# Nanobody substitutions against an antibiotic biosynthesis monooxygenase

The target is an antibiotic biosynthesis monooxygenase from Alphaproteobacteria.

Target sequence: MTGITDHPGVVLVNPFTIFDGKEDAFLALWDQTEPLFREHPGYGRARLLRAIPGQVANQKAPFTHVNIAEWRSAADYEEALRHPDLRKIGGQYLKISTFNPALYEVIRDIAADRD

Starting nanobody, numbered sequentially along the chain: QVQLVESGGGPVEAGGSLRLSCAASGRTLDGYLVAWFRQAPGKEREFLSVLDVSLGFSSIADSVKGRFTMSRDPAKITVYLQMNGLKPEDTAVYYCAARSVLKQAPLSIDENYDDWGQGTQVTVSS

The predicted pose of the binder on its target:
């Protein structure tokens, strides 16, 4: 539930390219990682996305997966990232994927009208 | 491109420790993976470890796990390899290398490093 001023201060976008045959390992790591971030009170909604097969309009998905996570602030994300168990798990992602997380500011926030 | 300089090599007795440094010339290593490799005479180059400098995540090869660790300075212009419990088998030239986190492709952990240091000799006496 969100208030009239309630949107994330920042959004983490982390594109992944998963090495061949490593998707199950990646999902297992992600399932271990997400609860550690969720411990932090600044953590909001997260969505882990997989590229669909058969893109439209000759478009191509350069990444196999994308994680999108809402955070109250960049400082909250930075604090959460210092969790000691994340450093151990983060190294395991390096064996099975490439990734490049970054923070983005919401500059448009549009919802469909249903009435 | 990043210019990398290794330092901290030298002679050491078996069981001893060394800390190698990999320093970028005039810039931070933010946005890079920095890896250590070694090559002994007559052998192929061996991957040892990698650090995502921005995130502080690292992976250490099984052959040196428990003995070698990586770290970075607060300004992220230097990456370190701490080597403990050194053995004569660790004698080699040690290289650091960097790869941009923006480099896309299905890669392995030990491939496609674009920037390399000149190497530093580590010699472990028995």
């Amino acid at each position: 539930m969100t208030g009239i001023t309630d949107h994330p201060g920042v959004v983490l976008v982390n594109p992944f390219t998963i090495f061949d045959g490593k998707e199950d390992a990646f999902l297992a790591l992600w399932d271990q990682t997400e609860p550690l971030f969720r411990e932090h009170p600044g953590y909001g909604r997260a969505r882990l996305l997989r590229a669909i097969p058969g893109q439209v309009a000759n478009q191509k998905a350069p990444f196999t997966h994308v994680n999108i996570a809402e955070w109250r602030s960049a400082a909250d994300y930075e604090e959460a990232l210092r969790h000691p168990d994340l450093r151990k798990i983060g190294g395991q992602y390096l064996k099975i994927s490439t990734f490049n997380p970054a923070l983005y500011e919401v500059i448009r926030d549009i919802a469909a009208d249903r009435d | 491109q990043v210019q990398l300089v290794e330092s901290g090599g030298g002679p050491v007795e078996a069981g001893g420790s060394l800390r190698l440094s990999c320093a970028a010339s005039g810039r931070t290593l933010d946005g890079y993976l920095v890896a250590w490799f070694r090559q002994a005479p007559g052998k192929e180059r061996e991957f040892l470890s990698v650090l995502d400098v921005s995130l502080g995540f690292s992976s250490i090869a099984d052959s040196v796990k428990g003995r070698f660790t990586m770290s970075r300075d607060p300004a992220k212009i230097t990456v370190y390899l701490q080597m403990n419990g050194l053995k004569p088998e660790d004698t080699a030239v040690y290289y650091c290398a960097a790869r941009s986190v923006l480099k896309q492709a299905p890669l392995s952990i030990d491939e496609n490093y674009d920037d390399w240091g000149q190497g530093t000799q580590v010699t472990v006496s028995s």

Nothing here is measured in a laboratory: the structures are computed, and every effect is judged from the predicted interface.

## Trial 1: F57W

Q: In the nanobody's CDR2, F57 rests against target R87, G90 and F99. What happens when it becomes tryptophan?

A: Predicted affinity decreases sharply. The variant has no reliable placement on the target, so its contacts cannot be read. The larger ring may be hard to accommodate with the surrounding residues as they stand. The starting design is kept.

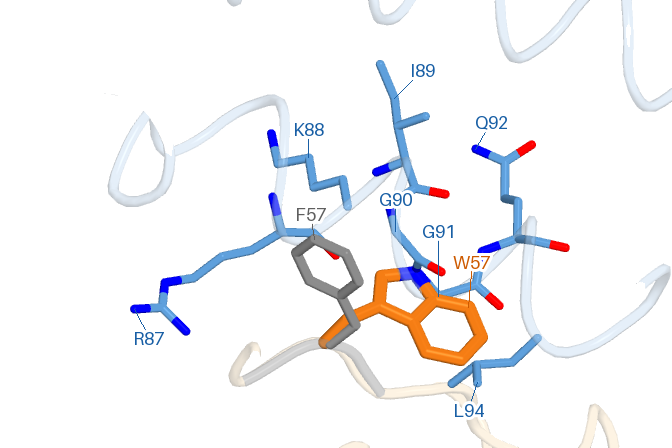
F57W overlaid on the earlier design's pose near target R87, G90 and L94, with the old side chain gray, the new one orange and target residues blue. These views use one predicted model apiece and draw its polar contacts as dashes; the text counts only contacts that most of the models share.

## Trial 2: Q104M

Q: Q104, in CDR3, lies against F63 in a target loop. How does methionine, similar in length but nonpolar, compare?

A: It underperforms in silico by a wide margin, leaving the binding pose uncertain. Methionine might seem a natural partner for an aromatic ring, but it lacks glutamine's hydrogen-bonding amide, which this site may need. The substitution is dropped.

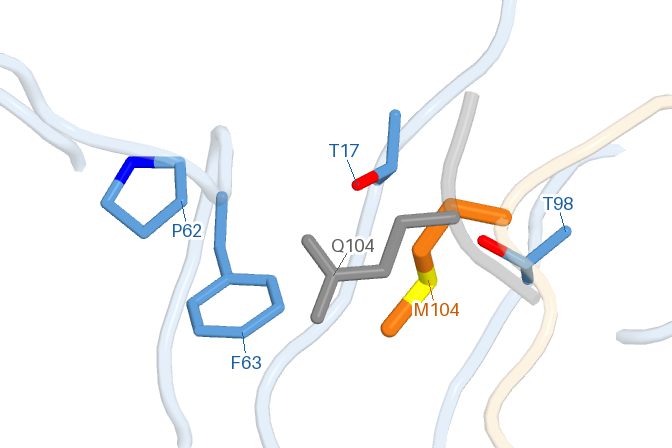
Q104M with target T17, P62, F63 and T98.

## Trial 3: L55R

Q: L55, in CDR2, nestles against target F99 and P101. What does arginine do there?

A: L55R is predicted to impair binding severely, and no dependable complex emerges. A likely reason is that a charged group is costly to bury against these nonpolar rings. The starting design remains in place.

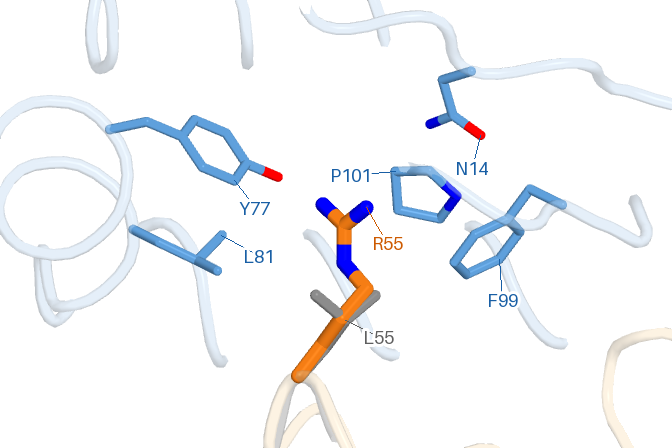
L55R overlaid on the earlier design's pose, with target L81, F99 and P101.

## Trial 4: G56N

Q: The backbone of CDR2 residue G56 forms a hydrogen bond with target R87. What follows from replacing it with asparagine?

A: Predicted affinity drops steeply, and the nanobody's position becomes unclear. Glycine fits tight spaces and unusual backbone angles, so a side chain may crowd R87 or reshape the loop. G56 stays.

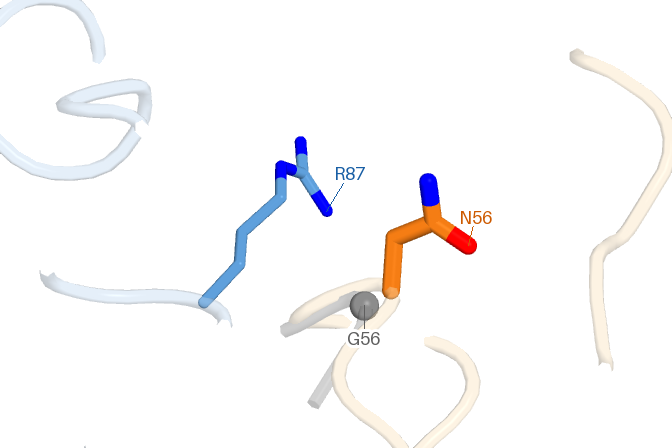
G56N overlaid on the earlier design's pose beside target R87.

## Trial 5: I109T

Q: I109, in CDR3, leans on L94 and K95 of a target helix. How does the smaller, more polar threonine fare?

A: I109T is predicted to improve binding. T109 itself makes no consistent contact with the target, but the interface shifts around it. Nanobody S59 and L107 now meet target L94, and the backbone of nanobody V101 hydrogen-bonds to target N100, while F57 loses touch with target F99. Removing bulk may let the nanobody settle differently against the helix. This variant becomes the best design so far.

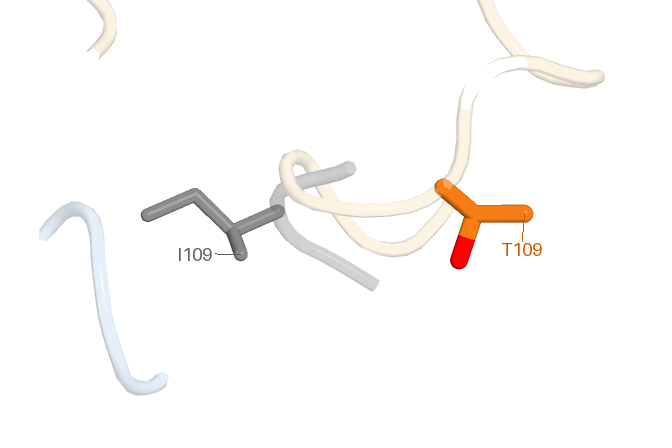
I109T with the old binder overlaid on the new pose and no target residue near enough to be drawn.

## Trial 6: F57W

Q: With T109 in place, CDR2 residue F57 touches target L81, R87, G90 and G91. What does tryptophan do in this setting?

A: It is predicted to diminish binding greatly, again without a trustworthy pose. The shift that comes with I109T seems insufficient to accommodate the larger ring. The best design so far keeps F57.

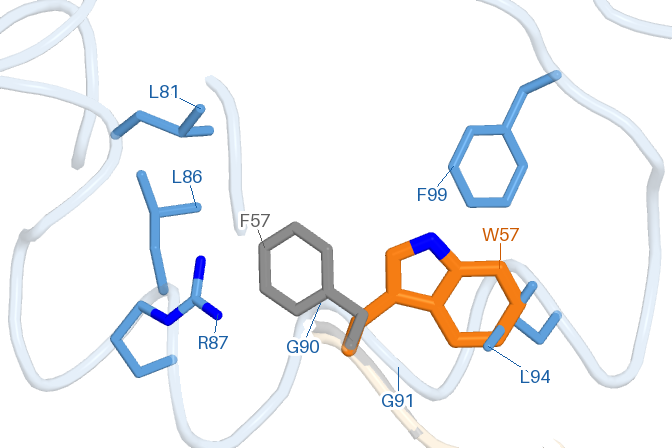
F57W overlaid on the earlier design's pose, with target L81, R87, G90, G91 and F99.

## Trial 7: Q104R

Q: Q104 in CDR3 still sits against target F63. What is the effect of arginine, which is longer and positively charged?

A: Predicted affinity decreases. R104 keeps the F63 contact, reaches target T98 and hydrogen-bonds to target T17. Elsewhere, nanobody L55 gains target L81, but nanobody V50 loses target L94. A polar tip may be why arginine holds a pose where methionine does not, while its length may pull the nanobody out of its preferred fit. Q104 is retained.

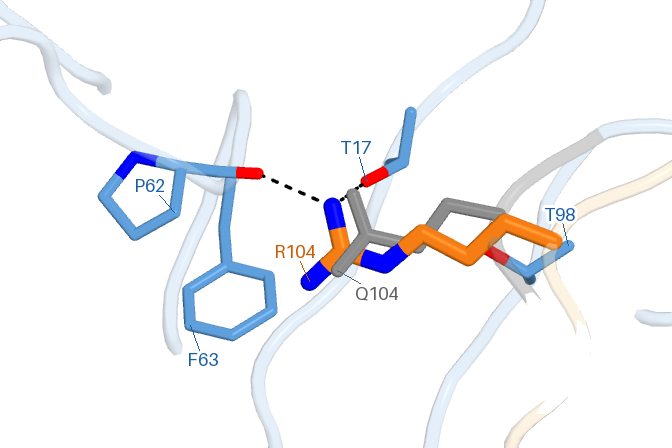
Q104R among target T17, P62, F63 and T98.

## Trial 8: L55A

Q: In the best design so far, CDR2 residue L55 contacts target F99 and P101, and its backbone hydrogen-bonds to target R87. What if it is shortened to alanine?

A: The variant strongly underperforms in silico and cannot be placed with confidence. Alanine keeps the backbone groups but removes most of the side chain. Taken with L55R, this suggests that the site needs a residue that is both nonpolar and large enough to fill it. Leucine stays.

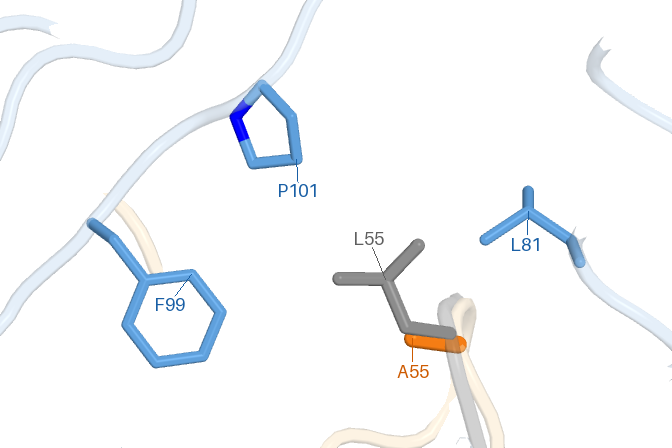
L55A with target L81, F99 and P101.

## Trial 9: L107Y

Q: L107, in CDR3, rests on target L94. How does tyrosine compare?

A: L107Y is predicted to impair binding. Y107 still touches L94, and nanobody L55 picks up target L81, so the contacts do not explain the decline. A rigid ring may simply fit this spot less well than a branched chain. The substitution is not carried forward.

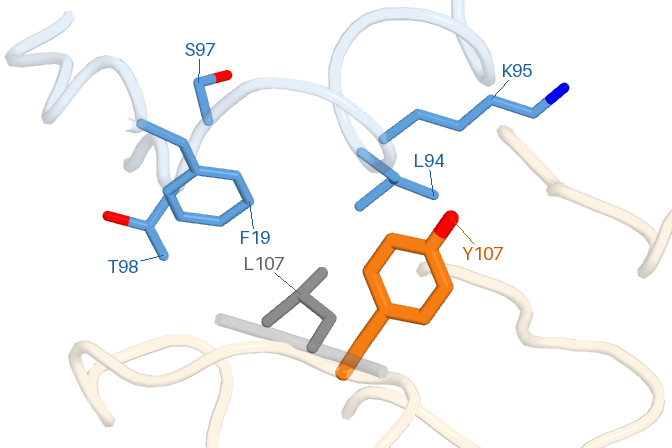
L107Y near target F19, L94, K95 and T98.

## Trial 10: S59D

Q: S59, in CDR2, lies against target L94 and K95. What happens when aspartate puts a negative charge there?

A: Predicted affinity decreases greatly. D59 forms a salt bridge with K95, and nanobody L102 gains a contact with target N100, but position 59 no longer touches L94. An exposed salt bridge often contributes little, and here it may not repay the cost of placing a charge beside a nonpolar patch. S59 is kept.

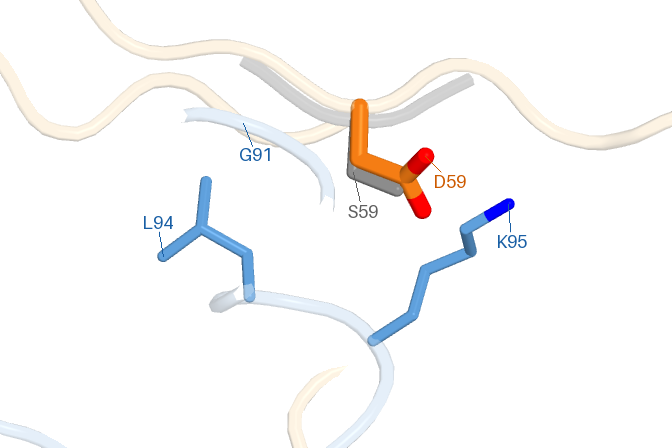
S59D beside target G91, L94 and K95.

## Trial 11: V50W

Q: V50, in CDR2, also contacts target L94. What does the much larger tryptophan do?

A: V50W is predicted to diminish binding drastically, and the complex has no well-defined arrangement. Valine already reaches L94, so the double ring probably runs into the target helix or neighboring nanobody residues. The best design so far is unchanged.

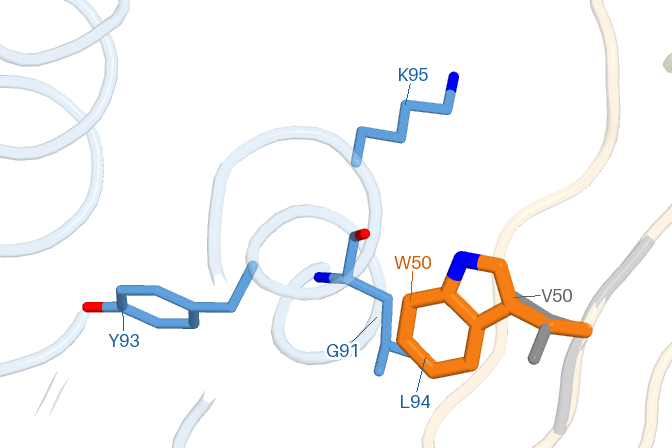
V50W overlaid on the earlier design's pose, with target G91, Y93, L94 and K95.

## Trial 12: A105M

Q: A105, in CDR3, only grazes target F19 and T98. What comes of extending it to methionine?

A: The variant underperforms in silico. M105 is still only in marginal contact with F19 and T98, while nanobody F57 regains target F99. The longer side chain adds no firm contact of its own, but the contacts give no clear reason for the loss. Alanine remains.

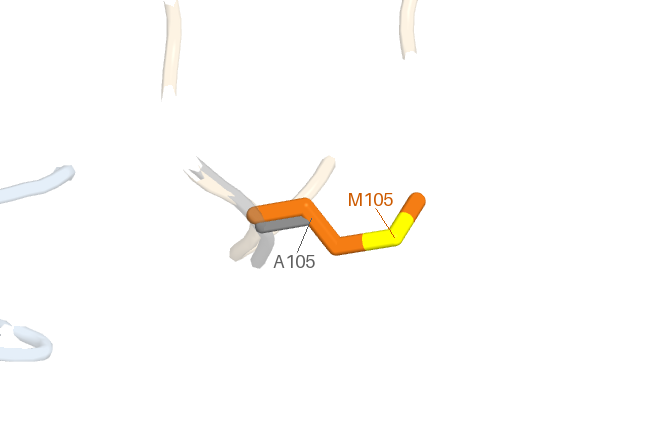
A105M, with no target residue close enough to be drawn.

## Trial 13: V50Y

Q: Back at CDR2 residue V50, which sits against target L94, how does tyrosine fare?

A: Predicted affinity falls sharply, with no credible pose to inspect. Both aromatic replacements give the same result, which points to limited room between position 50 and the helix. V50 is retained.

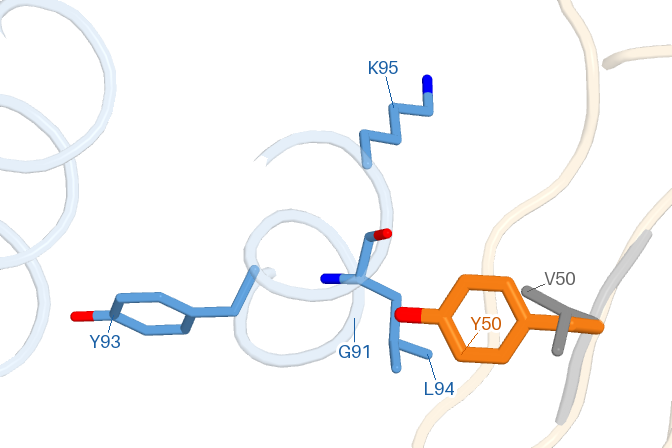
V50Y overlaid on the earlier design's pose, with target G91, Y93, L94 and K95.

## Trial 14: D52Y

Q: D52, in CDR2, just brushes target L94. What is the effect of tyrosine here?

A: D52Y is predicted to boost binding. Y52 lies against target L94 and F99 and hydrogen-bonds to the backbone of F99, and nanobody F57 also regains contact with F99. Tyrosine probably suits this spot because it replaces a charge with a ring that spans the nonpolar surface between helix and strand, while still offering a polar group to the backbone. The variant carrying I109T and D52Y becomes the best design so far.

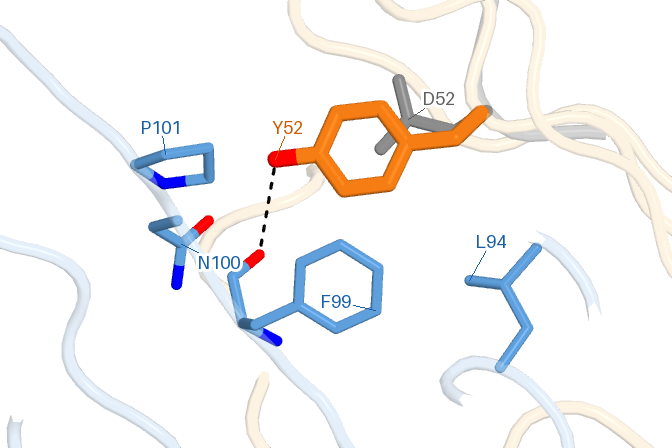
D52Y with target L94, F99, N100 and P101.

## Trial 15: F57W

Q: With Y52 and T109 present, CDR2 residue F57 touches target R87, G90 and F99. What does tryptophan do now?

A: Predicted affinity increases. W57 rests against G90 and F99 and no longer against R87, while nanobody L55 trades target P101 for L81. The only sequence difference from trial 6 is D52Y, so the effect of tryptophan depends on position 52. Y52 may steady CDR2 so that the broad ring can lie over G90, where the helix has no side chain in the way. F57W is carried forward.

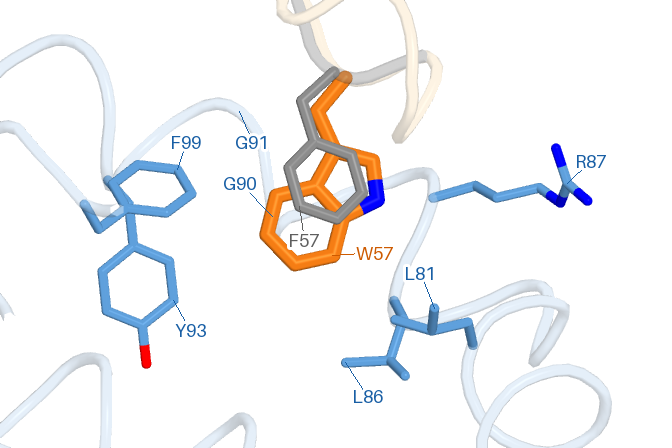
F57W with target L81, R87, G90 and F99.

## The resulting design

The best design overall carries D52Y, F57W and I109T. It far outperforms the starting nanobody in silico, and its interface is predicted with confidence.

Final sequence: QVQLVESGGGPVEAGGSLRLSCAASGRTLDGYLVAWFRQAPGKEREFLSVLYVSLGWSSIADSVKGRFTMSRDPAKITVYLQMNGLKPEDTAVYYCAARSVLKQAPLSTDENYDDWGQGTQVTVSS

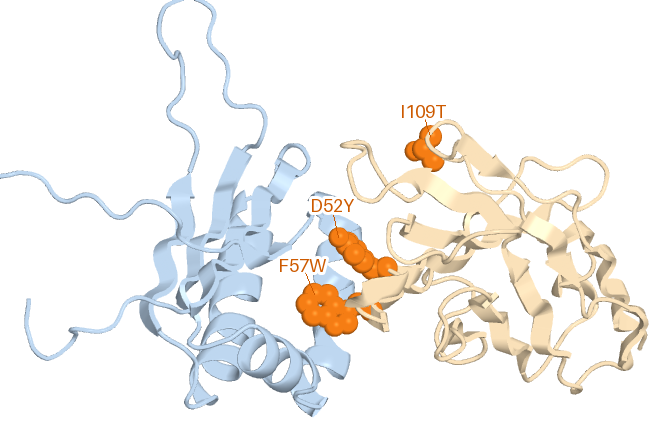
The whole final complex, with the target pale blue, the nanobody pale orange and the side chains that differ from the start as orange spheres.

## What this target wants from a binder

The predictions favor covering the largely nonpolar surface formed by target L81, G90, L94 and F99, mainly with CDR2. Nanobody V50, Y52, S59 and L107 surround L94, while Y52, L55 and W57 gather on F99. The preferred side chains are a compact nonpolar one at 50, tyrosine at 52, leucine at 55 and 107, and a small neutral one at 59. Glycine is favored at 56, and tryptophan at 57 only alongside Y52.

In CDR3, the predictions favor glutamine at 104, which in the final design touches target F63 and hydrogen-bonds to target T17 and the backbone of P62. Alanine is preferred to methionine at 105, and threonine to isoleucine at 109. Nanobody L102 and P106 meet target N100 and F19, respectively, but are untested. So are framework residues K65 and R72, which remain near the like charges of target K95 and R87.

The predictions disfavor aromatic rings at 50 and 107, a shortened side chain at 55, and the charges tried at 55, 59 and 104. A new salt bridge or hydrogen bond does not by itself raise predicted affinity: both S59D and Q104R gain one, yet both lose a contact with target L94 and underperform in silico.